Our target is the Transposase IS110-like N-terminal domain-containing protein from Verrucomicrobiota bacterium; the sequence shown may be one domain of it.

Target: MKQQHQDSEVTIGLDLGERRHRFCALDGRGEVVEEGSVLNDRASLARLTALYPRALAVMEAGTHSPWVSRYLEGLGWEVIVSNPRKVRAIYQHERKSDQRDALMLARIGRLDRALLYPVRHGSEQAARFVAH

Starting binder, a nanobody, with residues counted straight along the chain: QVQLVESGGGLVQAGGSLRLSCAASERTFSIGVMGWFRQAPGKEREFVAAIYLDDGSTDYADSVKGRFTISRDNNKNTISLQMNSLKPEDTAVYYCAASSLYVRLRSERAVDHWGQGTQVTVSS

Predicted complex (target, then binder):
């Protein structure tokens, strides 16, 4: 019997930006349940996590992904940081919008996270740093 | 701490108009979206309209689209709801709502702050 996991099995794609991040939340059936943006700060990200405790977040590696991914993980979310160059080949269009990008990241993360070519920010460094 | 203060409710005949206002005190950070919910007696509170304070975009419940217009005062975190062509079904307590997130404010889930409510009564 499955734990009450993943409240509603929500997957959230985050399109990270300098001033704010756009997001798209999908339920376990792949339907969009929420779209919007959050400011690029801790308080706003924390409020997003309060709406969807323990979600799976998907974002592309970039300037803010190291701190955003670690912060969200600390609040109980699972986070996948994708390789943007490899993922772009999956949904390349001539014209993109930030909201469409968040939707596509959430869809890919929900279906097959290996397609995101996940990367790890700082975790190797942090893990090895302890010893000496 | 944000306080939301509504005004403009009252009694109006069907077909008439009212304008509600809501002002937010800014003791805290920014507000991302403001809007209105309403609750008729015996019913659940339901979404009416929202305006996003970053770009001014709006969202409306289907039942009020074309009749209600939400707008903002750029300098004071004040929003207004112009309600035209009012029907008896619009009778409810109207609550101002705000969230620090820029989310679709379709359900109460994302609301951080509520006003005390203002009564709108539409007589037939």
């Amino acid at each position: 019997m499955k734990q009450q996991h993943q409240d509603s099995e929500v997957t959230i794609g985050l399109d990270l930006g300098e001033r704010r991040h756009r997001f798209c939340a999908l339920d376990g059936r792949g339907e969009v349940v929420e779209e919007g943006s959050v400011l690029n700060d801790r308080a706003s990200l924390a409020r997003l996590t309060a709406l969807y405790p323990r979600a799976l977040a998907v974002m592309e590696a970039g300037t803010h992904s190291p701190w955003v991914s670690r912060y969200l993980e600390g609040l109980g979310w699972e986070v996948i940081v994708s390789n943007p160059r490899k993922v772009r080949a999956i949904y390349q269009h001539e014209r993109k919008s930030d909201q469409r990008d968040a939707l596509m990241l959430a869809r890919i993360g929900r279906l097959d996270r290996a397609l995101l070519y996940p990367v790890r920010h700082g975790s190797e460094q942090a893990a090895r740093f302890v010893a000496h | 701490q944000v306080q939301l203060v509504e005004s403009g409710g009252g009694l109006v005949q069907a077909g008439g108009s009212l304008r509600l206002s809501c002002a937010a005190s800014e003791r805290t950070f920014s507000i991302g979206v403001m809007g209105w919910f309403r609750q008729a007696p015996g019913k659940e509170r339901e979404f009416v309209a929202a305006i996003y304070l970053d770009d001014g975009s709006t969202d409306y419940a289907d039942s009020v689209k074309g009749r209600f217009t939400i707008s903002r005062d750029n300098n004071k975190n004040t929003i207004s709801l112009q309600m035209n062509s009012l029907k008896p079904e619009d009778t409810a307590v109207y609550y101002c709502a705000a969230s620090s997130l820029y989310v679709r404010l379709r359900s109460e889930r994302a609301v951080d702050h509520w006003g005390q409510g203002t009564q709108v009564t539409v007589s037939s």

Everything said here about structure or binding is computed from predicted models; nothing has been measured.

## Mutant 1: position 112

We begin in CDR3 of the binder with p.Asp112Trp. The parent, for now the starting design, has no pose the prediction can commit to, so we can't say what Asp112 touches on the target.

p.Asp112Trp is worth a look, because it is predicted to impair binding to the target. The parent stays as it is.

The mutant has no trustworthy pose either, so no contact explains the loss. What we do know is the chemistry: a small, negatively charged side chain becomes a large, neutral aromatic one. Losing the charge or adding the bulk could each be responsible.

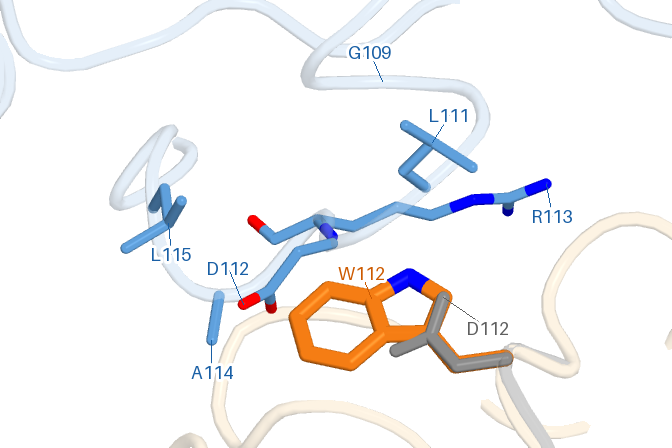
p.Asp112Trp, with the old binder laid onto the new pose: old side chain gray, new one orange, and target residues, among them Asp112, Arg113 and Leu115, blue. These views use one predicted model apiece and draw its polar contacts as dashes; the text follows the consensus of the predictions, so the two can differ.

## Mutant 2: position 100

Next is p.Ser100Asp, also in CDR3. Ser100 is small, polar and uncharged, and the parent still gives us no reliable view of its surroundings.

Once p.Ser100Asp is introduced, the interaction between this binder and the target weakens, according to the prediction. We keep the parent.

Again the mutant's pose is too uncertain to read. The substitution mainly adds a negative charge, so that charge may be unwelcome here, but the model doesn't show us what it would meet.

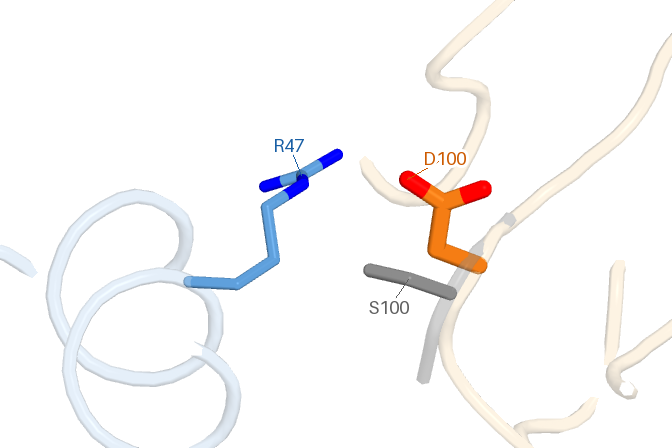
p.Ser100Asp in close-up, with Arg47 of the target.

## Mutant 3: position 102

Staying in CDR3, we take p.Tyr102Phe. This is a fine probe: the aromatic ring stays and only the hydroxyl group goes. The contacts of Tyr102 in the parent remain unresolved.

Variant p.Tyr102Phe -> predicted affinity parity, or close to it. The parent is unchanged.

The mutant's pose is no clearer. The likely reading is that the tyrosine hydroxyl contributes little to the predicted binding. Whether the ring matters is a separate question, and this mutant can't answer it.

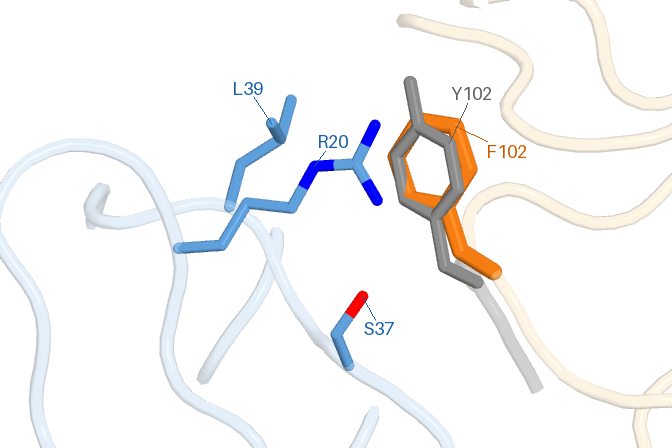
p.Tyr102Phe in close-up, with Arg20, Ser37 and Leu39 of the target.

## Mutant 4: positions 33 and 103

Now a pair, p.Val33Ser/p.Val103Ile. Position 33 is in CDR1 and position 103 in CDR3. One valine becomes small and polar; the other gains a little nonpolar bulk. Neither has a contact we can name in the parent.

Were the binder to take on p.Val33Ser/p.Val103Ile, the expected result would be an improvement in binding. Both substitutions are carried forward, and this mutant is the new parent.

It also comes with contacts we can read. The binder's Ile103 rests against Phe23 and Glu34 of the target, while Ser33 makes no lasting contact. The larger nonpolar side chain probably suits Phe23, but the two changes arrive together, so their shares can't be separated.

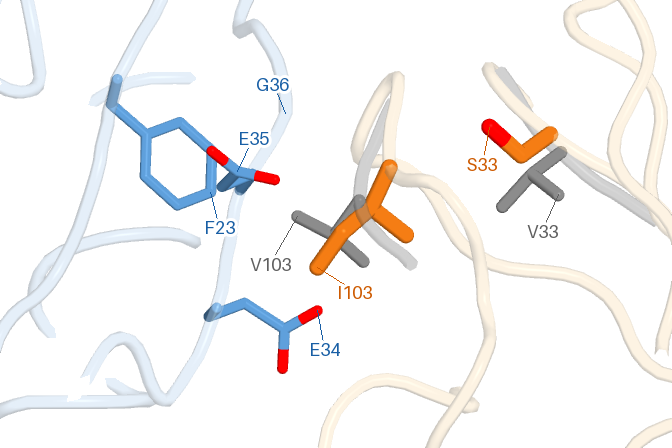
p.Val33Ser/p.Val103Ile in close-up, with Phe23, Glu34, Glu35 and Gly36 of the target.

## Mutant 5: position 101

We move to p.Leu101Phe in CDR3. In the parent, Leu101 lies against three target residues: Arg47, Leu48 and Leu51. That is a largely nonpolar neighborhood, with the arginine at its side.

p.Leu101Phe is worth a look, because the prediction says it impairs binding to the target. The parent remains in place.

The mutant loses its readable pose, so we see no replacement contacts. Phenylalanine is still hydrophobic, which makes size and shape the natural suspects: a flat aromatic ring may not fit where the leucine does.

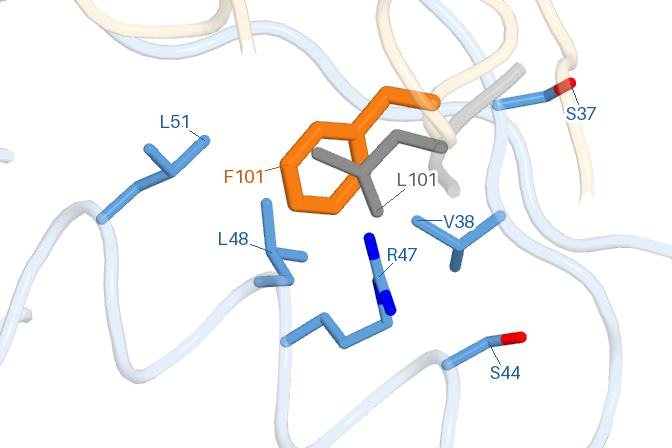
p.Leu101Phe in close-up, with target residues including Arg47, Leu48 and Leu51.

## Mutant 6: position 110

Here we have p.Ala110His, near the far end of CDR3. Ala110 uses its backbone to hydrogen-bond Arg47 of the target, and its small side chain sits against Leu51.

Once p.Ala110His is introduced, the predicted interaction between this binder and the target persists more or less unaltered. The parent stays.

Both original contacts survive. His110 adds a hydrogen bond to Glu34, and the binder's Tyr102 now leans on Arg20. On paper that is a richer interface, and the contacts don't explain why it brings no predicted gain. It is a useful caution against simply counting interactions.

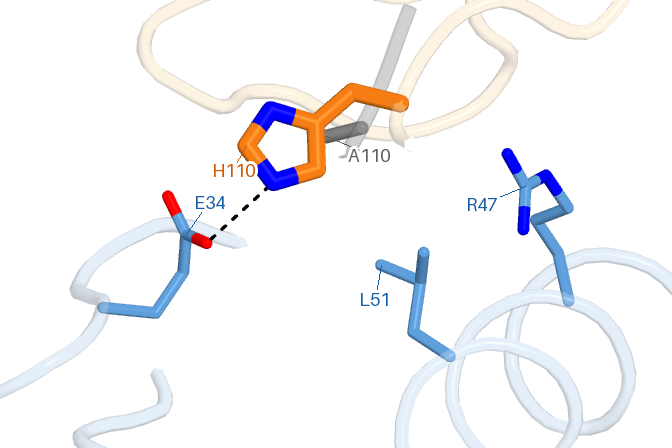
p.Ala110His in close-up, with Glu34, Arg47 and Leu51 of the target.

## Mutant 7: positions 109 and 110

Two neighbors change together in p.Arg109Phe/p.Ala110Phe. In the parent, the Arg109 side chain hydrogen-bonds the backbone of Leu51 and lies against the target's own Tyr52. Ala110 has the contacts we have just met, to Arg47 and Leu51.

Variant p.Arg109Phe/p.Ala110Phe -> predicted affinity loss, and a large one. We return to the parent.

No dependable pose is left. Phenylalanine can't replace the arginine's side-chain hydrogen bond, and two bulky rings side by side may crowd this stretch. Since both residues change at once, we can't assign the damage to either.

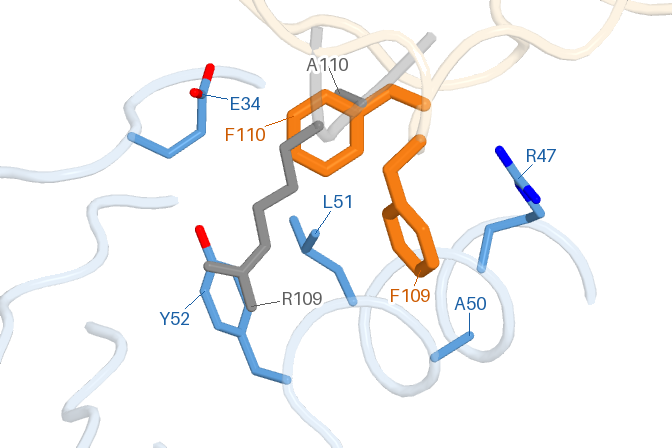
p.Arg109Phe/p.Ala110Phe in close-up, with target residues including Arg47, Leu51 and Tyr52.

## Mutant 8: positions 54 and 109

The next pair is p.Asp54Arg/p.Arg109Gly. Asp54, in CDR2, forms a salt bridge with Arg20 of the target. Arg109 is again the residue holding the Leu51 backbone and touching the target's Tyr52.

Were the binder to take on p.Asp54Arg/p.Arg109Gly, the predicted result would be a loss of binding. The parent is retained.

The pose becomes unreadable at both positions. At 54, a positive charge would now face Arg20, also positive, so repulsion is a likely contributor. At 109, glycine has no side chain to offer. The pair doesn't tell us which change costs more.

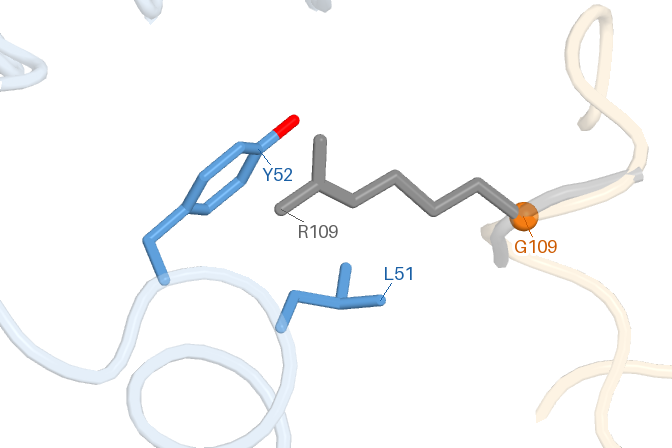
p.Arg109Gly, with the variant laid onto the earlier design's pose, and Leu51 and Tyr52 of the target.

## Mutant 9: position 102

Back to position 102, this time with p.Tyr102Ala. In the parent, Tyr102 shares a backbone-to-backbone hydrogen bond with Ser37 of the target, and its side chain covers Leu39.

p.Tyr102Ala is worth a look, because it hardly moves predicted binding to the target. The parent stays where it is.

Ala102 keeps the hydrogen bond to Ser37 but gives up Leu39, and the binder's Ile103 loses its contact with Glu34. The probable reason for the near-tie is that the surviving bond belongs to the backbone, so it doesn't need the tyrosine ring.

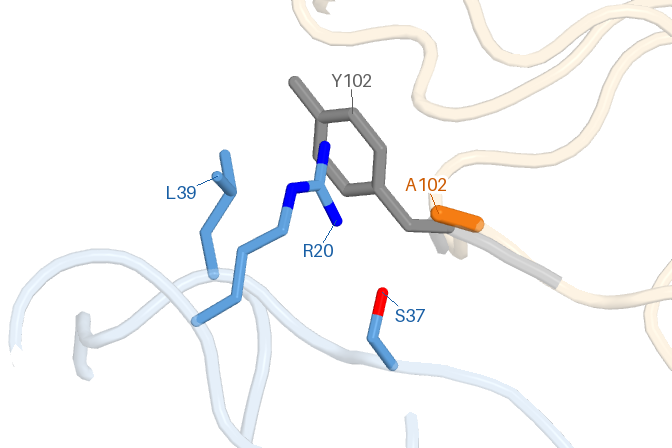
p.Tyr102Ala in close-up, with Arg20, Ser37 and Leu39 of the target.

## Mutant 10: positions 29 and 100

Another pair, p.Phe29Asp/p.Ser100Leu. Phe29, in CDR1, has no lasting contact with the target. Ser100, in CDR3, only grazes Arg47.

Once p.Phe29Asp/p.Ser100Leu is introduced, the interaction between this binder and the target is predicted to strengthen. Both substitutions go forward, giving us a new parent.

Leu100 now lies firmly against Arg47, and the binder's Asp54 makes closer contact with Arg20. Leucine probably helps by covering the nonpolar part of the Arg47 side chain. Asp29 still touches nothing steadily, yet we can't rule out a contribution from it.

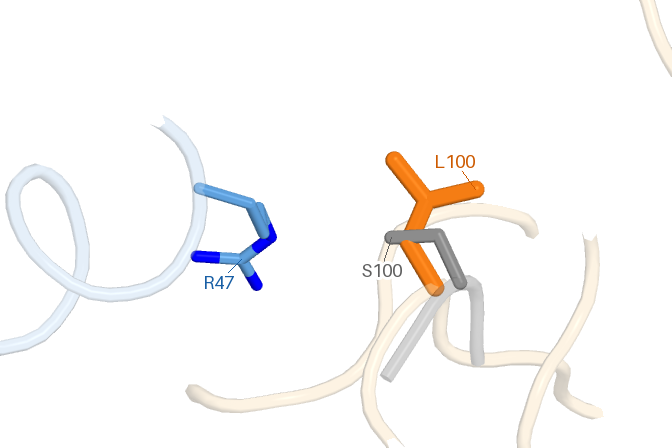
p.Ser100Leu in close-up, with Arg47 of the target.

## Mutant 11: positions 54 and 111

We take p.Asp54Asn/p.Val111Pro on this new parent. Asp54 both rests on Arg20 of the target and forms a salt bridge with it. Val111, in CDR3, has a fleeting contact with Arg47.

Variant p.Asp54Asn/p.Val111Pro -> predicted affinity loss, again a large one. The parent survives.

There is no pose we can rely on. Asparagine is nearly the same size as aspartate but carries no charge, so the salt bridge to Arg20 can't form. Proline also restricts the backbone, which may disturb the loop. Either change could do harm, and they aren't tested apart.

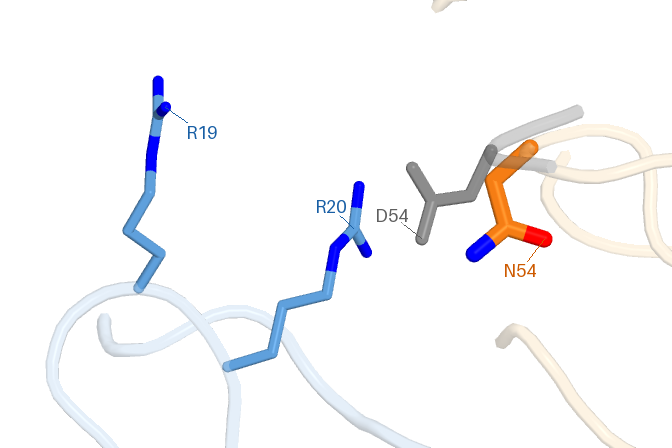
p.Asp54Asn in close-up, with Arg19 and Arg20 of the target.

## Mutant 12: position 102

p.Tyr102Ala returns, now on a parent that contains Asp29 and Leu100. Here Tyr102 touches Arg20, Ser37 and Leu39, and keeps its backbone-to-backbone hydrogen bond with Ser37.

Were the binder to take on p.Tyr102Ala, the modelled result would be an improvement in binding. It is carried forward, and we have a new parent.

Ala102 keeps the backbone bond and nestles against Ser37, while the binder's Asp54 gains a hydrogen bond to that same serine. Removing the large ring may make room for this. The same substitution was roughly neutral before, so its predicted value depends on the rest of the binder.

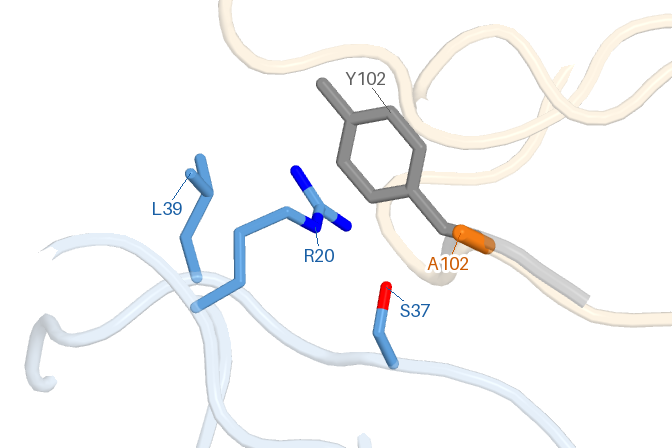
p.Tyr102Ala in close-up on the later parent, with Arg20, Ser37 and Leu39 of the target.

## Mutant 13: position 32

Over to CDR1 for p.Gly32Met. Gly32, with no side chain, just brushes Arg20 of the target. Methionine brings a long, flexible, nonpolar one.

p.Gly32Met is worth a look, because it is predicted to impair binding to the target severely. We hold on to the parent.

Met32 does find a partner, settling against Leu39. A hydrophobic pairing like that sounds favorable, yet the prediction goes sharply the other way. The added bulk may crowd a spot where glycine fits, though the listed contacts alone don't prove it.

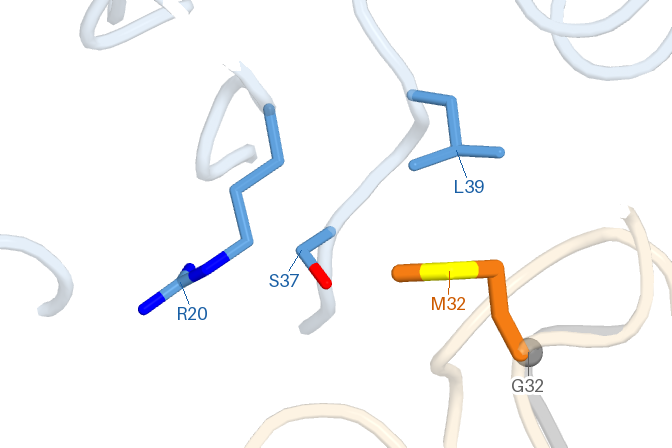
p.Gly32Met in close-up, with Arg20, Ser37 and Leu39 of the target.

## Mutant 14: positions 103 and 110

Now p.Ile103Met/p.Ala110Val, both in CDR3. Ile103 sits against Phe23 and Glu34 of the target, and Ala110 gives its backbone hydrogen bond to Arg47.

Once p.Ile103Met/p.Ala110Val is introduced, the interaction between this binder and the target weakens greatly in the prediction. The parent is kept.

Met103 holds on to Phe23 and Glu34 and adds Leu51, which Val110 touches too. But the backbone bond from position 110 to Arg47 is gone, as are Asp54's packing against Arg20 and Ala102's against Ser37. Extra nonpolar contact apparently doesn't repay those losses. Which substitution starts them is unresolved.

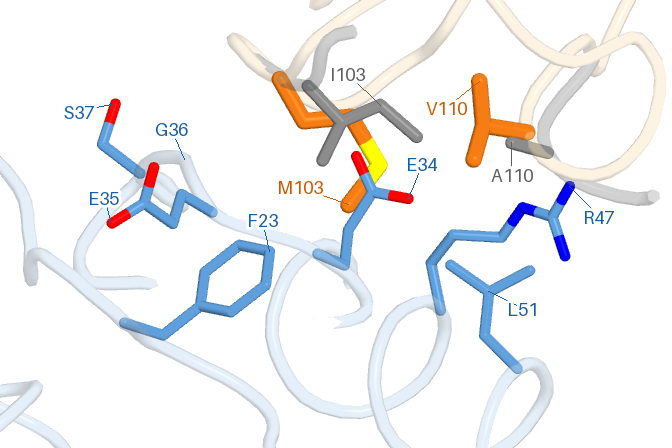
p.Ile103Met/p.Ala110Val in close-up, with target residues including Phe23, Glu34, Arg47 and Leu51.

## Mutant 15: position 52

In CDR2 we try p.Tyr52Asn. This is the binder's Tyr52, whose side chain hydrogen-bonds the backbone of Glu35 on the target.

Variant p.Tyr52Asn -> predicted affinity gain, and a large one. The substitution is carried forward into a new parent.

The contacts don't explain it. Asn52 touches nothing steadily, the binder's Leu101 lets go of Val38, and Ala102 no longer rests on Ser37. Asparagine is smaller and less hydrophobic than tyrosine, so relief of crowding is possible, but that is a guess. The interface looks thinner, yet the prediction favors it.

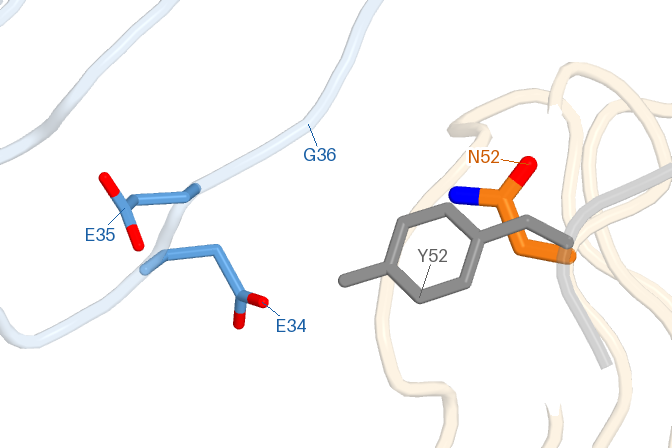
p.Tyr52Asn in close-up, with Glu34, Glu35 and Gly36 of the target.

## Mutant 16: positions 31 and 54

The pair here is p.Ile31Ala/p.Asp54Glu. Ile31, in CDR1, skims Arg20 of the target. Asp54 is busier: it rests on Arg20, forms a salt bridge with it, and hydrogen-bonds Ser37.

Were the binder to take on p.Ile31Ala/p.Asp54Glu, the computed result would be a loss of binding. The parent stands.

Glu54 keeps every one of those contacts and adds a salt bridge to Arg22, so position 54 offers no visible reason for the decline. Ala31 loses the light touch on Arg20, and its smaller nonpolar surface may count against it. The cause stays open.

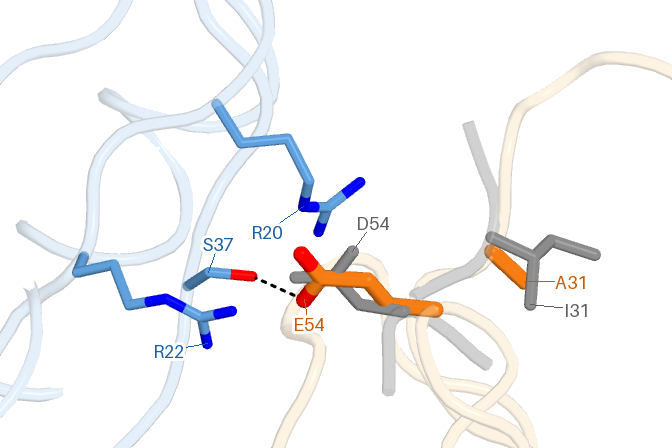
p.Ile31Ala/p.Asp54Glu in close-up, with Arg20, Arg22 and Ser37 of the target.

## Mutant 17: position 101

We revisit position 101 with p.Leu101Trp. In the current parent, Leu101 lies against Arg47 and Leu48 of the target.

p.Leu101Trp is worth a look, because it is expected to impair binding to the target, and by a wide margin. The parent doesn't change.

The mutant has no pose worth interpreting. Set beside the earlier phenylalanine, which also lost ground, this suggests that a large aromatic side chain doesn't suit the site, even though it is hydrophobic.

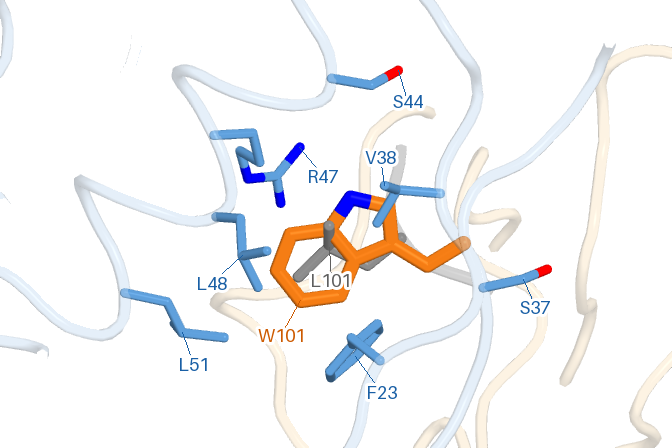
p.Leu101Trp in close-up, with target residues including Phe23, Arg47, Leu48 and Leu51.

## Mutant 18: positions 104 and 109

This pair is p.Arg104Leu/p.Arg109Leu, again in CDR3. Arg104 makes passing contact with Glu34 and Glu35 of the target. Arg109 hydrogen-bonds Arg47 through its backbone and the Leu51 backbone through its side chain, and it also lies against Leu51.

Once p.Arg104Leu/p.Arg109Leu is introduced, the predicted interaction between this binder and the target stays about level. The parent is kept.

Leu109 retains the backbone bond to Arg47 but swaps Leu51 for Gln3. Leu104 still brushes Glu34, and Ala102 settles on Ser37 again. The surviving backbone bond may be why so little changes, even with two positive charges gone.

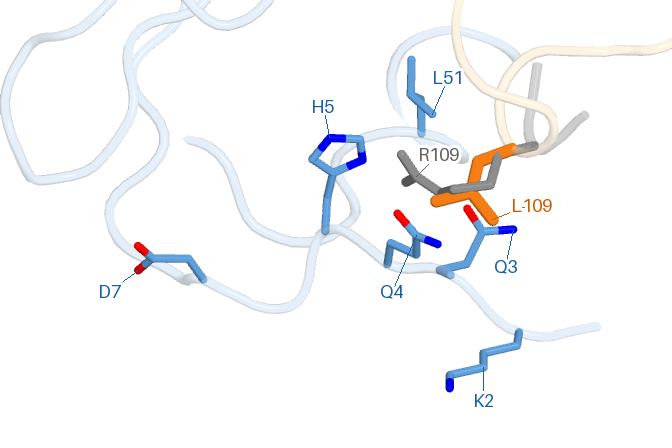
p.Arg109Leu in close-up, with target residues including Gln3 and Leu51.

## Where we end up

The best design overall is the parent that took on p.Tyr52Asn. Relative to the start it carries p.Phe29Asp/p.Val33Ser/p.Tyr52Asn/p.Ser100Leu/p.Tyr102Ala/p.Val103Ile, and it is predicted to bind far better, with a confidently modelled interface.

Final binder: QVQLVESGGGLVQAGGSLRLSCAASERTDSIGSMGWFRQAPGKEREFVAAINLDDGSTDYADSVKGRFTISRDNNKNTISLQMNSLKPEDTAVYYCAASLLAIRLRSERAVDHWGQGTQVTVSS

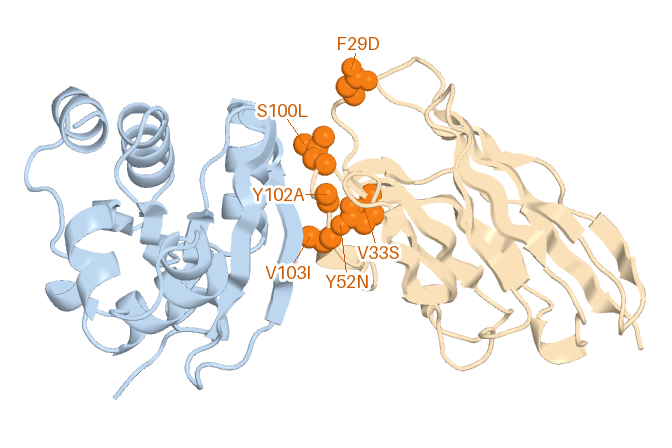
The whole final complex, with the target pale blue, the binder pale orange, and the side chains that differ from the start as orange spheres.

## What this target wants from a binder

The predictions favor a CDR3-led interface, with one acidic anchor from CDR2. That anchor is Asp54, which meets Arg20 and Ser37 of the target. Arginine, asparagine and glutamate there all come with predicted losses, though always alongside a second substitution. An aspartate is the safest choice.

In CDR3, position 101 favors leucine against Arg47 and Leu48; phenylalanine and tryptophan, each tested alone, both lose. Leucine at 100 and isoleucine at 103 give nonpolar cover to Arg47 and Phe23, but each arrived with a partner. At 102, a small alanine is enough, because the bond to Ser37 comes from the backbone.

Position 110 favors a small residue whose backbone reaches Arg47. Histidine is tolerated, while valine and phenylalanine appear only in losing pairs. Arg109 looks replaceable by leucine, at least together with Leu104, but phenylalanine and glycine sit in pairs that lose. Asp112 forms a salt bridge with Arg47 in the final model, which fits the predicted loss with tryptophan.

Around this core, the predictions favor restraint: glycine at 32 rather than methionine, and asparagine at 52 rather than tyrosine, for reasons the contacts don't reveal. Avoid large aromatics at 101, avoid removing the acid at 54, and don't assume that one more contact will improve the predicted binding.